Q: The target is Surface-adhesin protein E-like domain-containing protein, from Enterobacterales.

Target sequence: MKKLIWLALLMLAGCTGISKPQPQAPAQAPAGLIKILADDRVTSYVDFRVISTYQGNSHLRRFYFINNYAEQTLIIKKPPVYVSSSRAIDVINCDKNQRAVMGRTLFSKPFAEGDLIHAELDVGQWETFPKDSLFGIIAETMCSIPVEKLKPEPAKENRKPLLD

Starting minibinder: MSLLDFLGGNFQNEPKKLKKFAEKFYKKNKKKMSKETVKAFEEFIEKLEEIKDPEELFLLLAEIKEYLSSEDFKELIQEMYEDD

Predicted complex (target, then binder):
Amino acid sequence: MKKLIWLALLMLAGCTGISKPQPQAPAQAPAGLIKILADDRVTSYVDFRVISTYQGNSHLRRFYFINNYAEQTLIIKKPPVYVSSSRAIDVINCDKNQRAVMGRTLFSKPFAEGDLIHAELDVGQWETFPKDSLFGIIAETMCSIPVEKLKPEPAKENRKPLLD
Amino acid sequence: MSLLDFLGGNFQNEPKKLKKFAEKFYKKNKKKMSKETVKAFEEFIEKLEEIKDPEELFLLLAEIKEYLSSEDFKELIQEMYEDD
């Protein structure tokens, strides 16, 4: 059985309330994004371009998880701004086979591009994930990367969101 | 590091390079592999050359992982991250 509770939390309520369609994003994701889920509402990607430790902890892996929404949500009326994607900060605990979401940012274009609409720092809960899933193999691959081969942890986002 | 380059979007990291590093791991470890593992790994190497996208790589890794200890799987991944 595919355990998507973790991913479903990342995908859910933002897709409801769409008032009208927007032009679709290109079908092809930027290189380095790995599609792990696609249904009629959301396409989810793990971003391999910047995998790092988290806050200096060698047993943790920090990476971006990106959701592209098939239906855009109008969030600002004049001028109109729609939410097309989100980018979450995911952290894997390699010792415990657990994942947590530490923050989420909403964007006006697919693939976490365009205007930064809203940013929320979240202290998520650690939740286990199935080792025998596509996400599970990706996580084990990340955990197998030697620490000296990882990228530096990205700096905090400094752009001002459209919504305070 | 060829695997990180492939997954991070650097075009220089083609399936042929992944196959080369997987073959290096195979040559180092073949003597300790069971007959079942040898067969599975040779199929893994053949399929690596044919992948079209990164999702296929992870499906292949999932298959071969069933034949490897956690330590050997980690070594395979680390070998694929080595530079030429």

A: All structures and binding outcomes here are computed, not measured.

Q: Would p.Leu7Tyr with p.Tyr81Ile tighten or loosen the binder's grip on the target?

A: Neither, by prediction, so the starting design remains the template, the best so far. Binder position 7 still rests on target Phe48, while Ile81 keeps target Ile145 and adds Lys149. Elsewhere, binder Pro54 and Glu55 lose target Ile34, and a hydrogen bond to target Lys35 disappears.

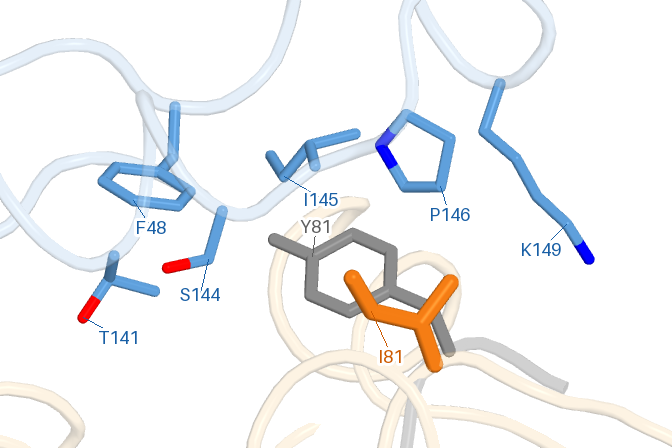
The p.Tyr81Ile site, old side chain gray and new orange, with target residues including Ile145 and Lys149 in blue. Each close-up shows one of several predicted models, with close polar atoms joined by dashes; the description keeps to bonds found in a majority of the models.

Q: Would a mutant with p.Phe58Val, p.Leu61Tyr and p.Ala62Glu bind better or worse than the template?

A: Far worse, in the prediction, with no reliable placement. In the template, binder Phe58 lies against target Ile34, Phe48, Ile138 and Thr141, and binder Ala62 against target Ile137. Shrinking the ring and bringing a charge to this greasy patch may both hurt.

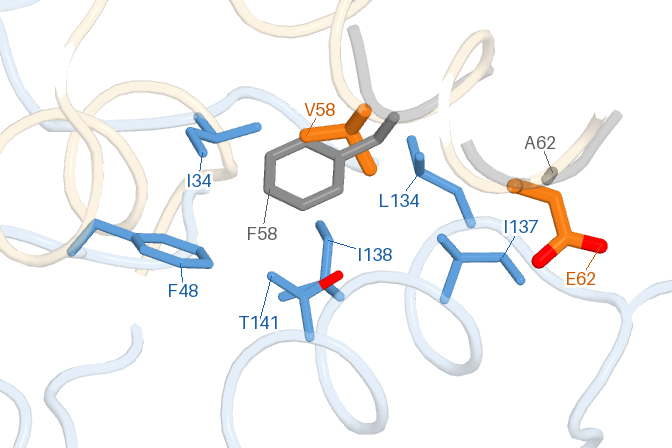
Mutations p.Phe58Val and p.Ala62Glu on the template's pose, with target Ile34, Phe48 and Ile137.

Q: Were the binder to carry p.Met1Glu, p.Leu61Asn and p.Gln78Leu, how would it fare?

A: It is predicted to do worse, and its pose is uncertain. Binder Met1 has no steady contact, Gln78 meets target Pro146, and binder Leu61 grazes target Ile137 and Thr141. Asparagine, polar and a poor helix former, may be the problem.

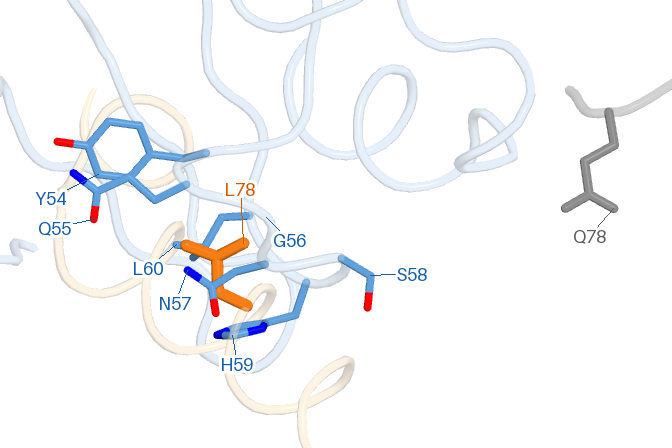
Mutation p.Gln78Leu on the template's pose, with target Tyr54 through Leu60.

Q: Would p.Lys74Phe, p.Tyr81Ala and p.Glu82Asp tighten or loosen the grip?

A: Loosen it greatly, as modelled, leaving no dependable pose. Binder Lys74 and Tyr81 normally cover target Ser144 and Ile145, while binder Glu82 only brushes target Lys149. Alanine may be too short to cover that isoleucine.

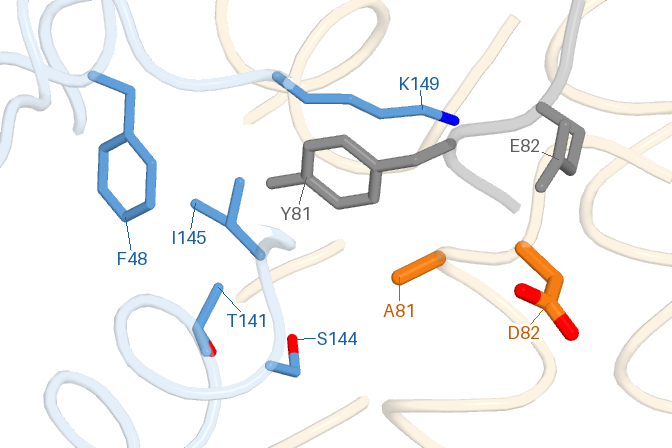
Mutations p.Tyr81Ala and p.Glu82Asp, with target Ser144, Ile145 and Lys149.

Q: Would the p.Met1Phe and p.Leu4Met mutant bind better or worse?

A: Neither; predicted binding is about the same, and the template stays. Binder position 1 still finds no steady partner, and Met4 meets target Ile145 as leucine does, consistent with one hydrophobic chain standing in for another.

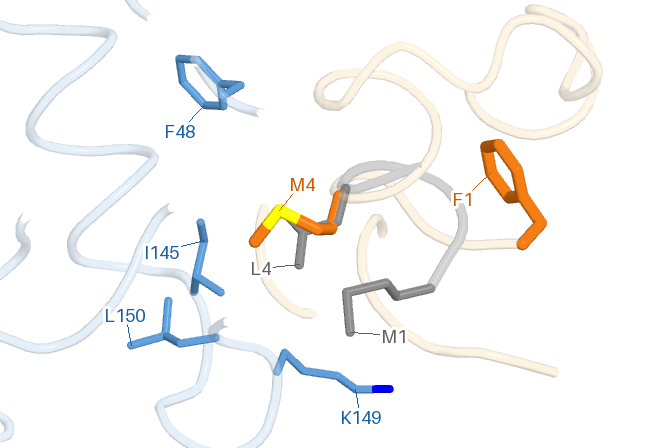
Mutations p.Leu4Met and p.Met1Phe, with target Phe48, Ile145 and Lys149.

Q: How would the binder fare with p.Met1Glu and p.Glu55Trp?

A: Far worse, computationally, with no clear placement. Binder Glu55 lies against target Ile34 and Lys35 and hydrogen-bonds to the latter's backbone. A bulky ring may fit poorly there.

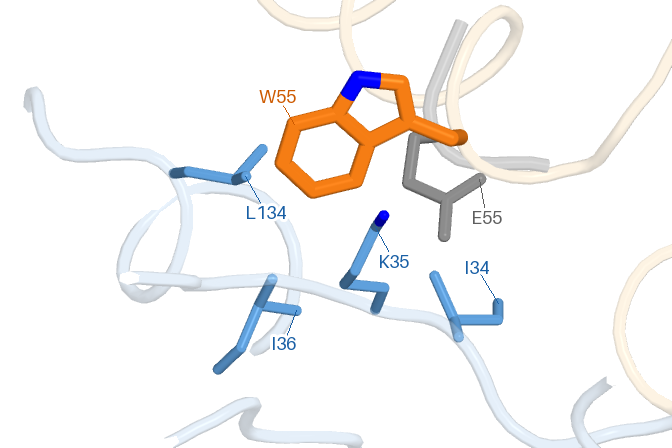
Mutation p.Glu55Trp, with target Ile34, Lys35, Ile36 and Leu134.

Q: Would p.Glu55Arg, p.Lys74Met and p.Tyr81Phe tighten or loosen the hold?

A: The predicted hold loosens sharply. All three alter contacting residues, which face target Ile34 and Lys35, Ser144, and Ile145 respectively. Without a trustworthy new pose, the contacts cannot show which matters.

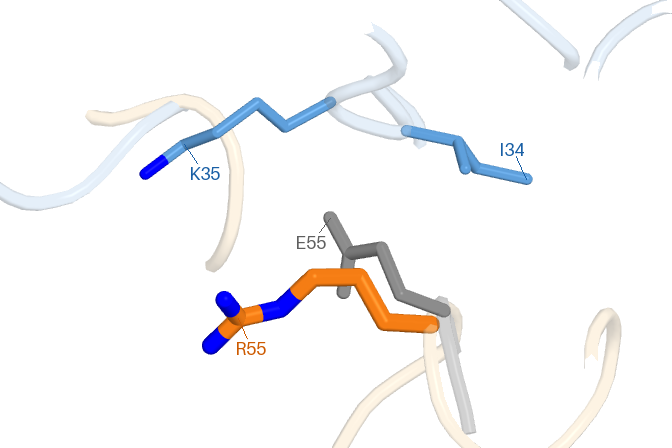
Mutation p.Glu55Arg on the template's pose, with target Ile34 and Lys35.

Q: Would a mutant with p.Leu7Tyr and p.Lys65Leu bind better or worse?

A: Far worse, by prediction, and it has no settled pose. Leucine cannot make binder Lys65's salt bridge to target Glu140. That is the likelier cause, since binder Tyr7 is tolerated in the first mutant.

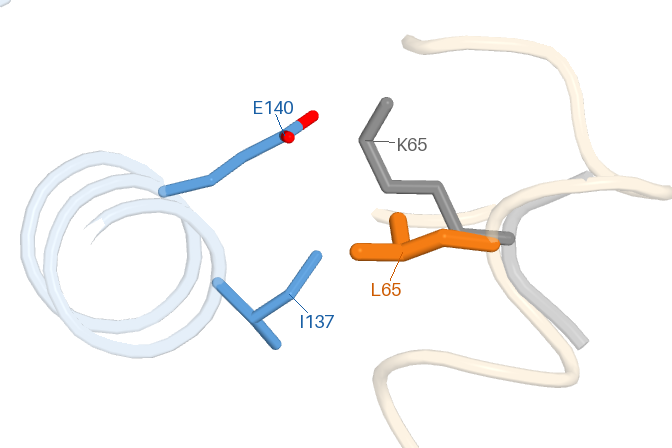
Mutation p.Lys65Leu on the template's pose, with target Ile137 and Glu140.

Q: Were it to carry p.Glu55Phe and p.Lys74Leu, how would the binder do?

A: Much worse is the expectation, with its position unresolved. Charged residues facing target Ile34, Lys35 and Ser144 both turn hydrophobic. A ring at binder position 55 is again suspect, but is not tested alone.

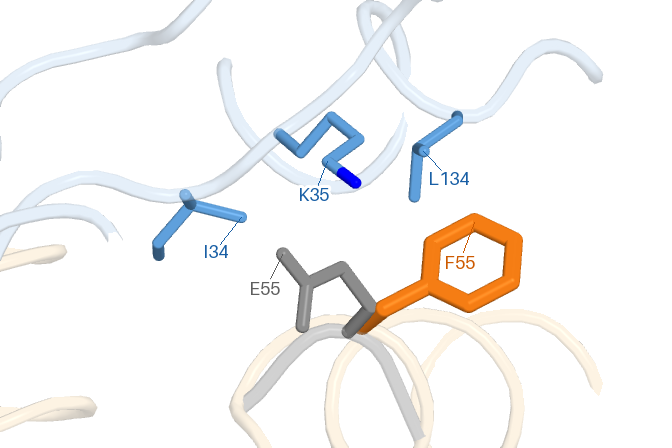
Mutation p.Glu55Phe on the template's pose, with target Ile34, Lys35 and Leu134.

Q: Would p.Phe73Ile with p.Lys74Glu tighten or loosen the grip?

A: Loosen it greatly, in the model, with no firm placement. Binder Phe73 leans on target Glu140, and binder Lys74 on target Ser144. Losing the ring may cost packing, and the new acid may repel that nearby glutamate.

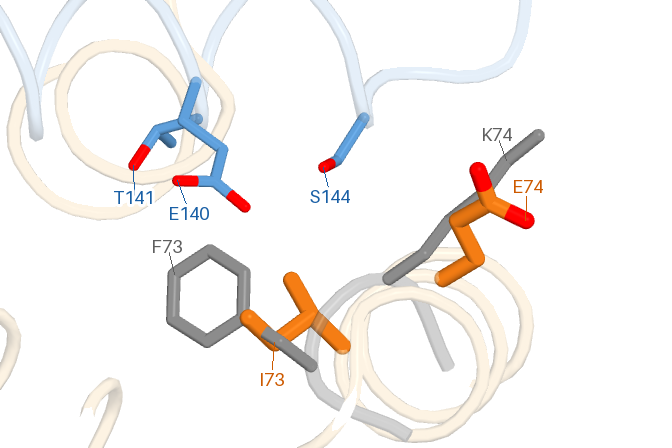
Mutations p.Phe73Ile and p.Lys74Glu on the template's pose, with target Glu140, Thr141 and Ser144.

Q: Would the p.Gly8Gln and p.Ala62Tyr mutant bind better or worse?

A: Far better, as predicted, and it becomes the template. Binder Gly8 only skims target Ala31 and Gly32, whereas glutamine lies against target Phe48 and hydrogen-bonds to its backbone. Binder Tyr62 keeps target Ile137, adds Asp132 and Ser133, and hydrogen-bonds to the Asp132 backbone. Binder Leu7 also gains target Ile34, and binder Leu61 and Phe73 settle against target Ile137. The longer side chains appear to fill unused space and reach polar groups around the hydrophobic patch, though neither earns the credit alone.

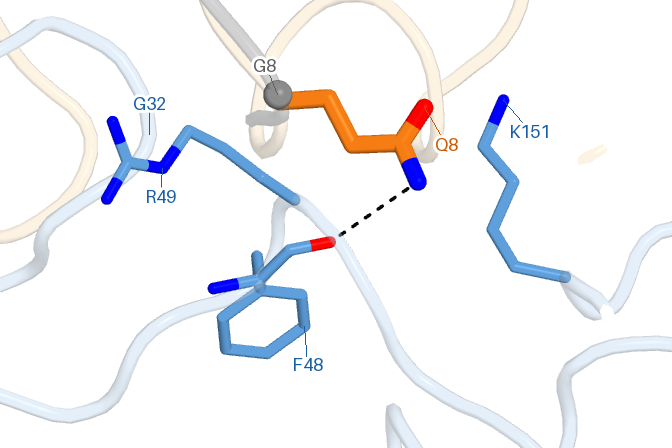
Mutation p.Gly8Gln, with target Gly32, Phe48, Arg49 and Lys151.

Q: How would this template fare with p.Gln8His, p.Gly9Glu and p.Asp83Ala?

A: Far worse, by computation, without a reliable pose. Alanine removes binder Asp83's salt bridge to target Lys149, and histidine may miss glutamine's hydrogen bond. Replacing binder Gly9, near target Ala31 and Gly32, could also strain its loop.

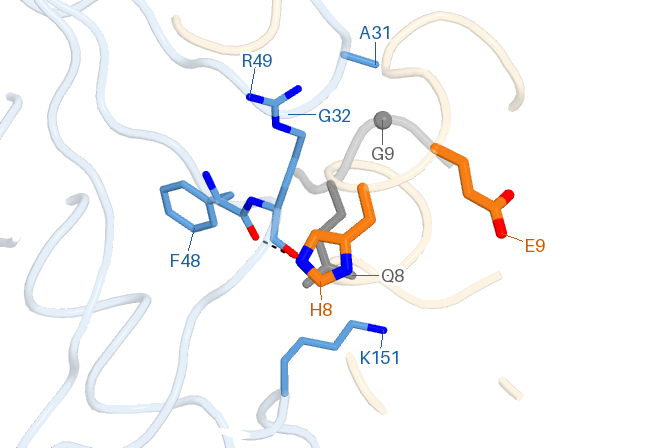
Mutations p.Gln8His and p.Gly9Glu, with target Ala31, Gly32 and Phe48.

Q: Would p.Pro54Gln, p.Phe58Asn and p.Phe73Met tighten or loosen the hold?

A: The modelled hold is far looser, and the pose uncertain. Binder Pro54 normally touches target Ile34, and binder Phe73 meets target Ile137 and Glu140. Binder Phe58 spans the hydrophobic patch, so a small polar replacement plausibly costs the most.

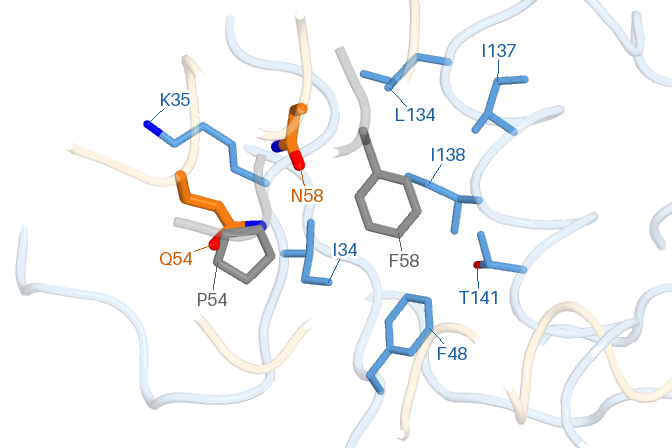
Mutations p.Phe58Asn and p.Pro54Gln on the template's pose, with target Ile34, Phe48 and Ile138.

Q: Would a mutant with p.Glu55Lys and p.Tyr62Arg bind better or worse?

A: Neither; it is predicted to be about level, so the template stays. Binder Lys55 only grazes target Ile34 and Lys35, suggesting glutamate's hydrogen bond is dispensable here. Binder Arg62 keeps target Asp132 and Ile137 without tyrosine's hydrogen bond. Binder Lys65 trades its contact with target Ile137 for a salt bridge to Asp132, which may compensate.

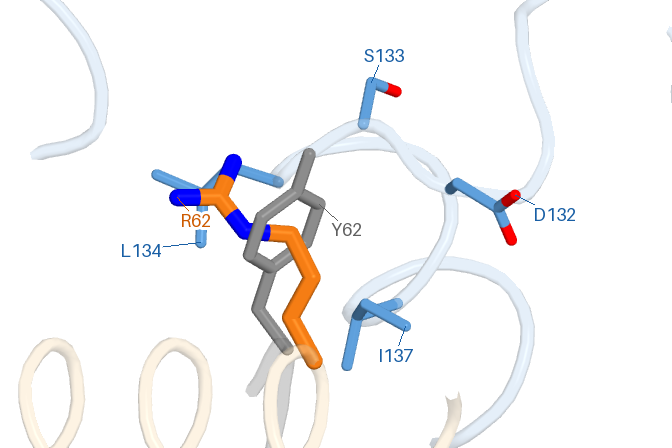
Mutation p.Tyr62Arg, with target Asp132, Ser133, Leu134 and Ile137.

Q: Were the binder to carry p.Lys65Phe, p.Phe73Tyr and p.Tyr81Arg, how would it fare?

A: Far worse, the prediction says, with no dependable placement. The salt bridge from binder position 65 to target Glu140 again becomes impossible. Arginine also brings a charge where binder Tyr81 covers target Thr141, Ser144 and Ile145. Either could hurt, as could the added hydroxyl at binder position 73.

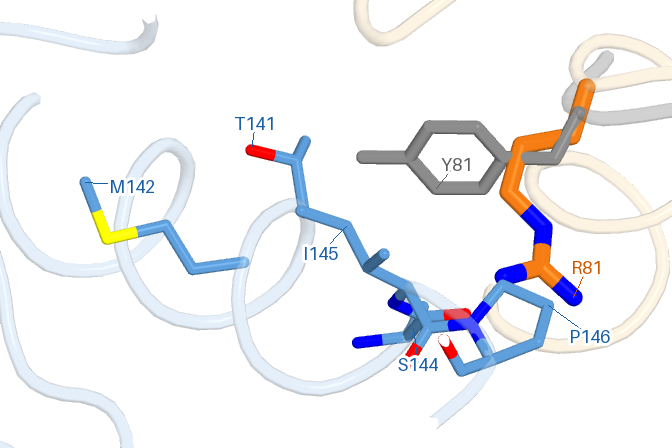
Mutation p.Tyr81Arg on the template's pose, with target Thr141, Ser144 and Ile145.

Q: Would p.Leu4Met, p.Phe58Trp and p.Leu61Phe tighten or loosen the grip?

A: Loosen it greatly, as computed. Binder Trp58 keeps most partners but loses target Ile137, which binder Phe61 still touches. Binder Met4 loses target Lys149, and binder Glu55 loses target Ile34 and its bond to Lys35. These modest changes hardly explain the drop; the larger rings may crowd the interface.

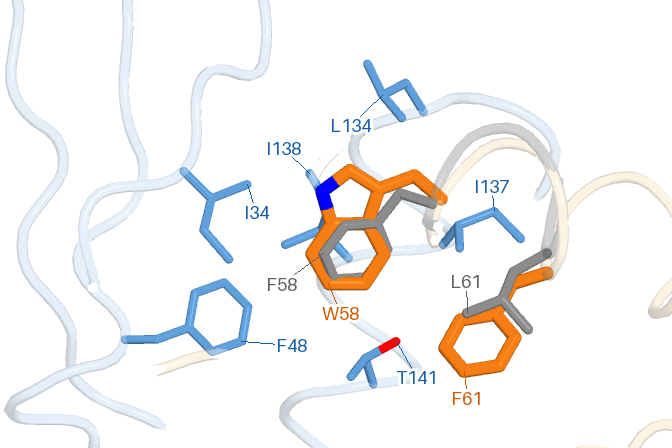
Mutations p.Phe58Trp and p.Leu61Phe, with target Ile34, Phe48 and Ile137.

Q: Would the p.Gln8Glu and p.Leu61Tyr mutant bind better or worse?

A: Far worse, as modelled. Binder Glu8 forms a salt bridge with target Lys151 but leaves Phe48; unlike glutamine, its side chain cannot donate a hydrogen bond. Binder Tyr61 keeps target Ile137, but binder Phe58 loses it, perhaps through crowding, and binder Leu7 loses target Ile34.

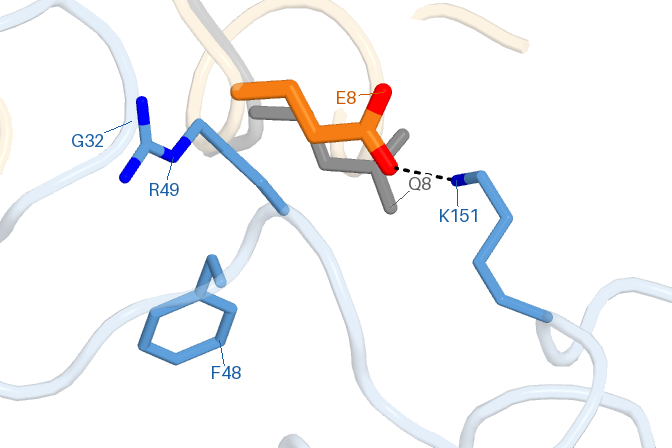
Mutation p.Gln8Glu, with target Phe48, Arg49 and Lys151.

Q: How would the binder fare with p.Glu66Lys, p.Leu76Phe and p.Tyr81Leu?

A: Better, by prediction, and this becomes the template. Binder Leu81 gives up target Thr141 but keeps Ser144, Ile145 and a backbone hydrogen bond to Lys149. Binder positions 66 and 76 have no steady target contact before or after. Binder Leu7 and Glu55 lose target Ile34, and the bond to target Lys35 goes. The contacts do not explain the gain.

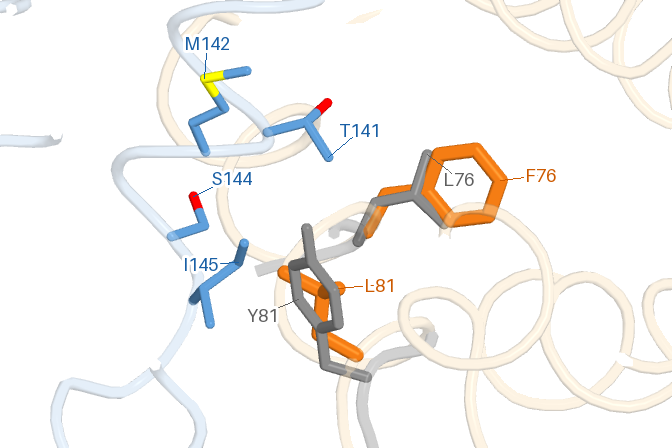
Mutations p.Tyr81Leu and p.Leu76Phe, with target Thr141, Ser144 and Ile145.

Q: Which design is best overall?

A: That template, predicted to bind far better than the start. It carries p.Gly8Gln, p.Ala62Tyr, p.Glu66Lys, p.Leu76Phe and p.Tyr81Leu.

Its sequence: MSLLDFLQGNFQNEPKKLKKFAEKFYKKNKKKMSKETVKAFEEFIEKLEEIKDPEELFLLLYEIKKYLSSEDFKEFIQEMLEDD

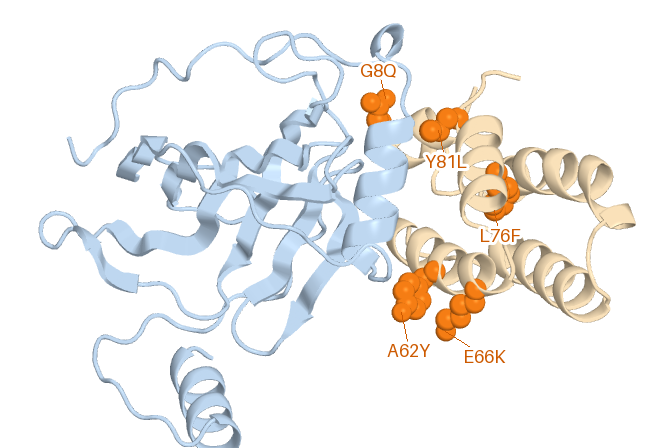
The whole final complex, target pale blue and binder pale orange, with side chains that differ from the start as orange spheres.

Q: What does this target want from a binder?

A: The predictions favor a snug hydrophobic center. Binder Phe58 covers target Ile34, Phe48, Ile137, Ile138 and Thr141, supported by binder Leu7, Leu61, Phe73 and Ile77. Medium-sized hydrophobic chains at binder positions 4 and 81 suit target Ile145.

Around that center, they favor long side chains with polar ends: binder Gln8 bonding to the backbone of target Phe48, binder Tyr62 reaching target Asp132 and Ser133, and binder Lys65 and Asp83 forming salt bridges with target Glu140 and Lys149.

They disfavor shrinking or enlarging binder Phe58, rings at 55 or 61, histidine or glutamate at 8, hydrophobic residues at 65, replacing Lys74, and alanine or arginine at 81. Every mutant combines mutations, so each of these preferences is an inference.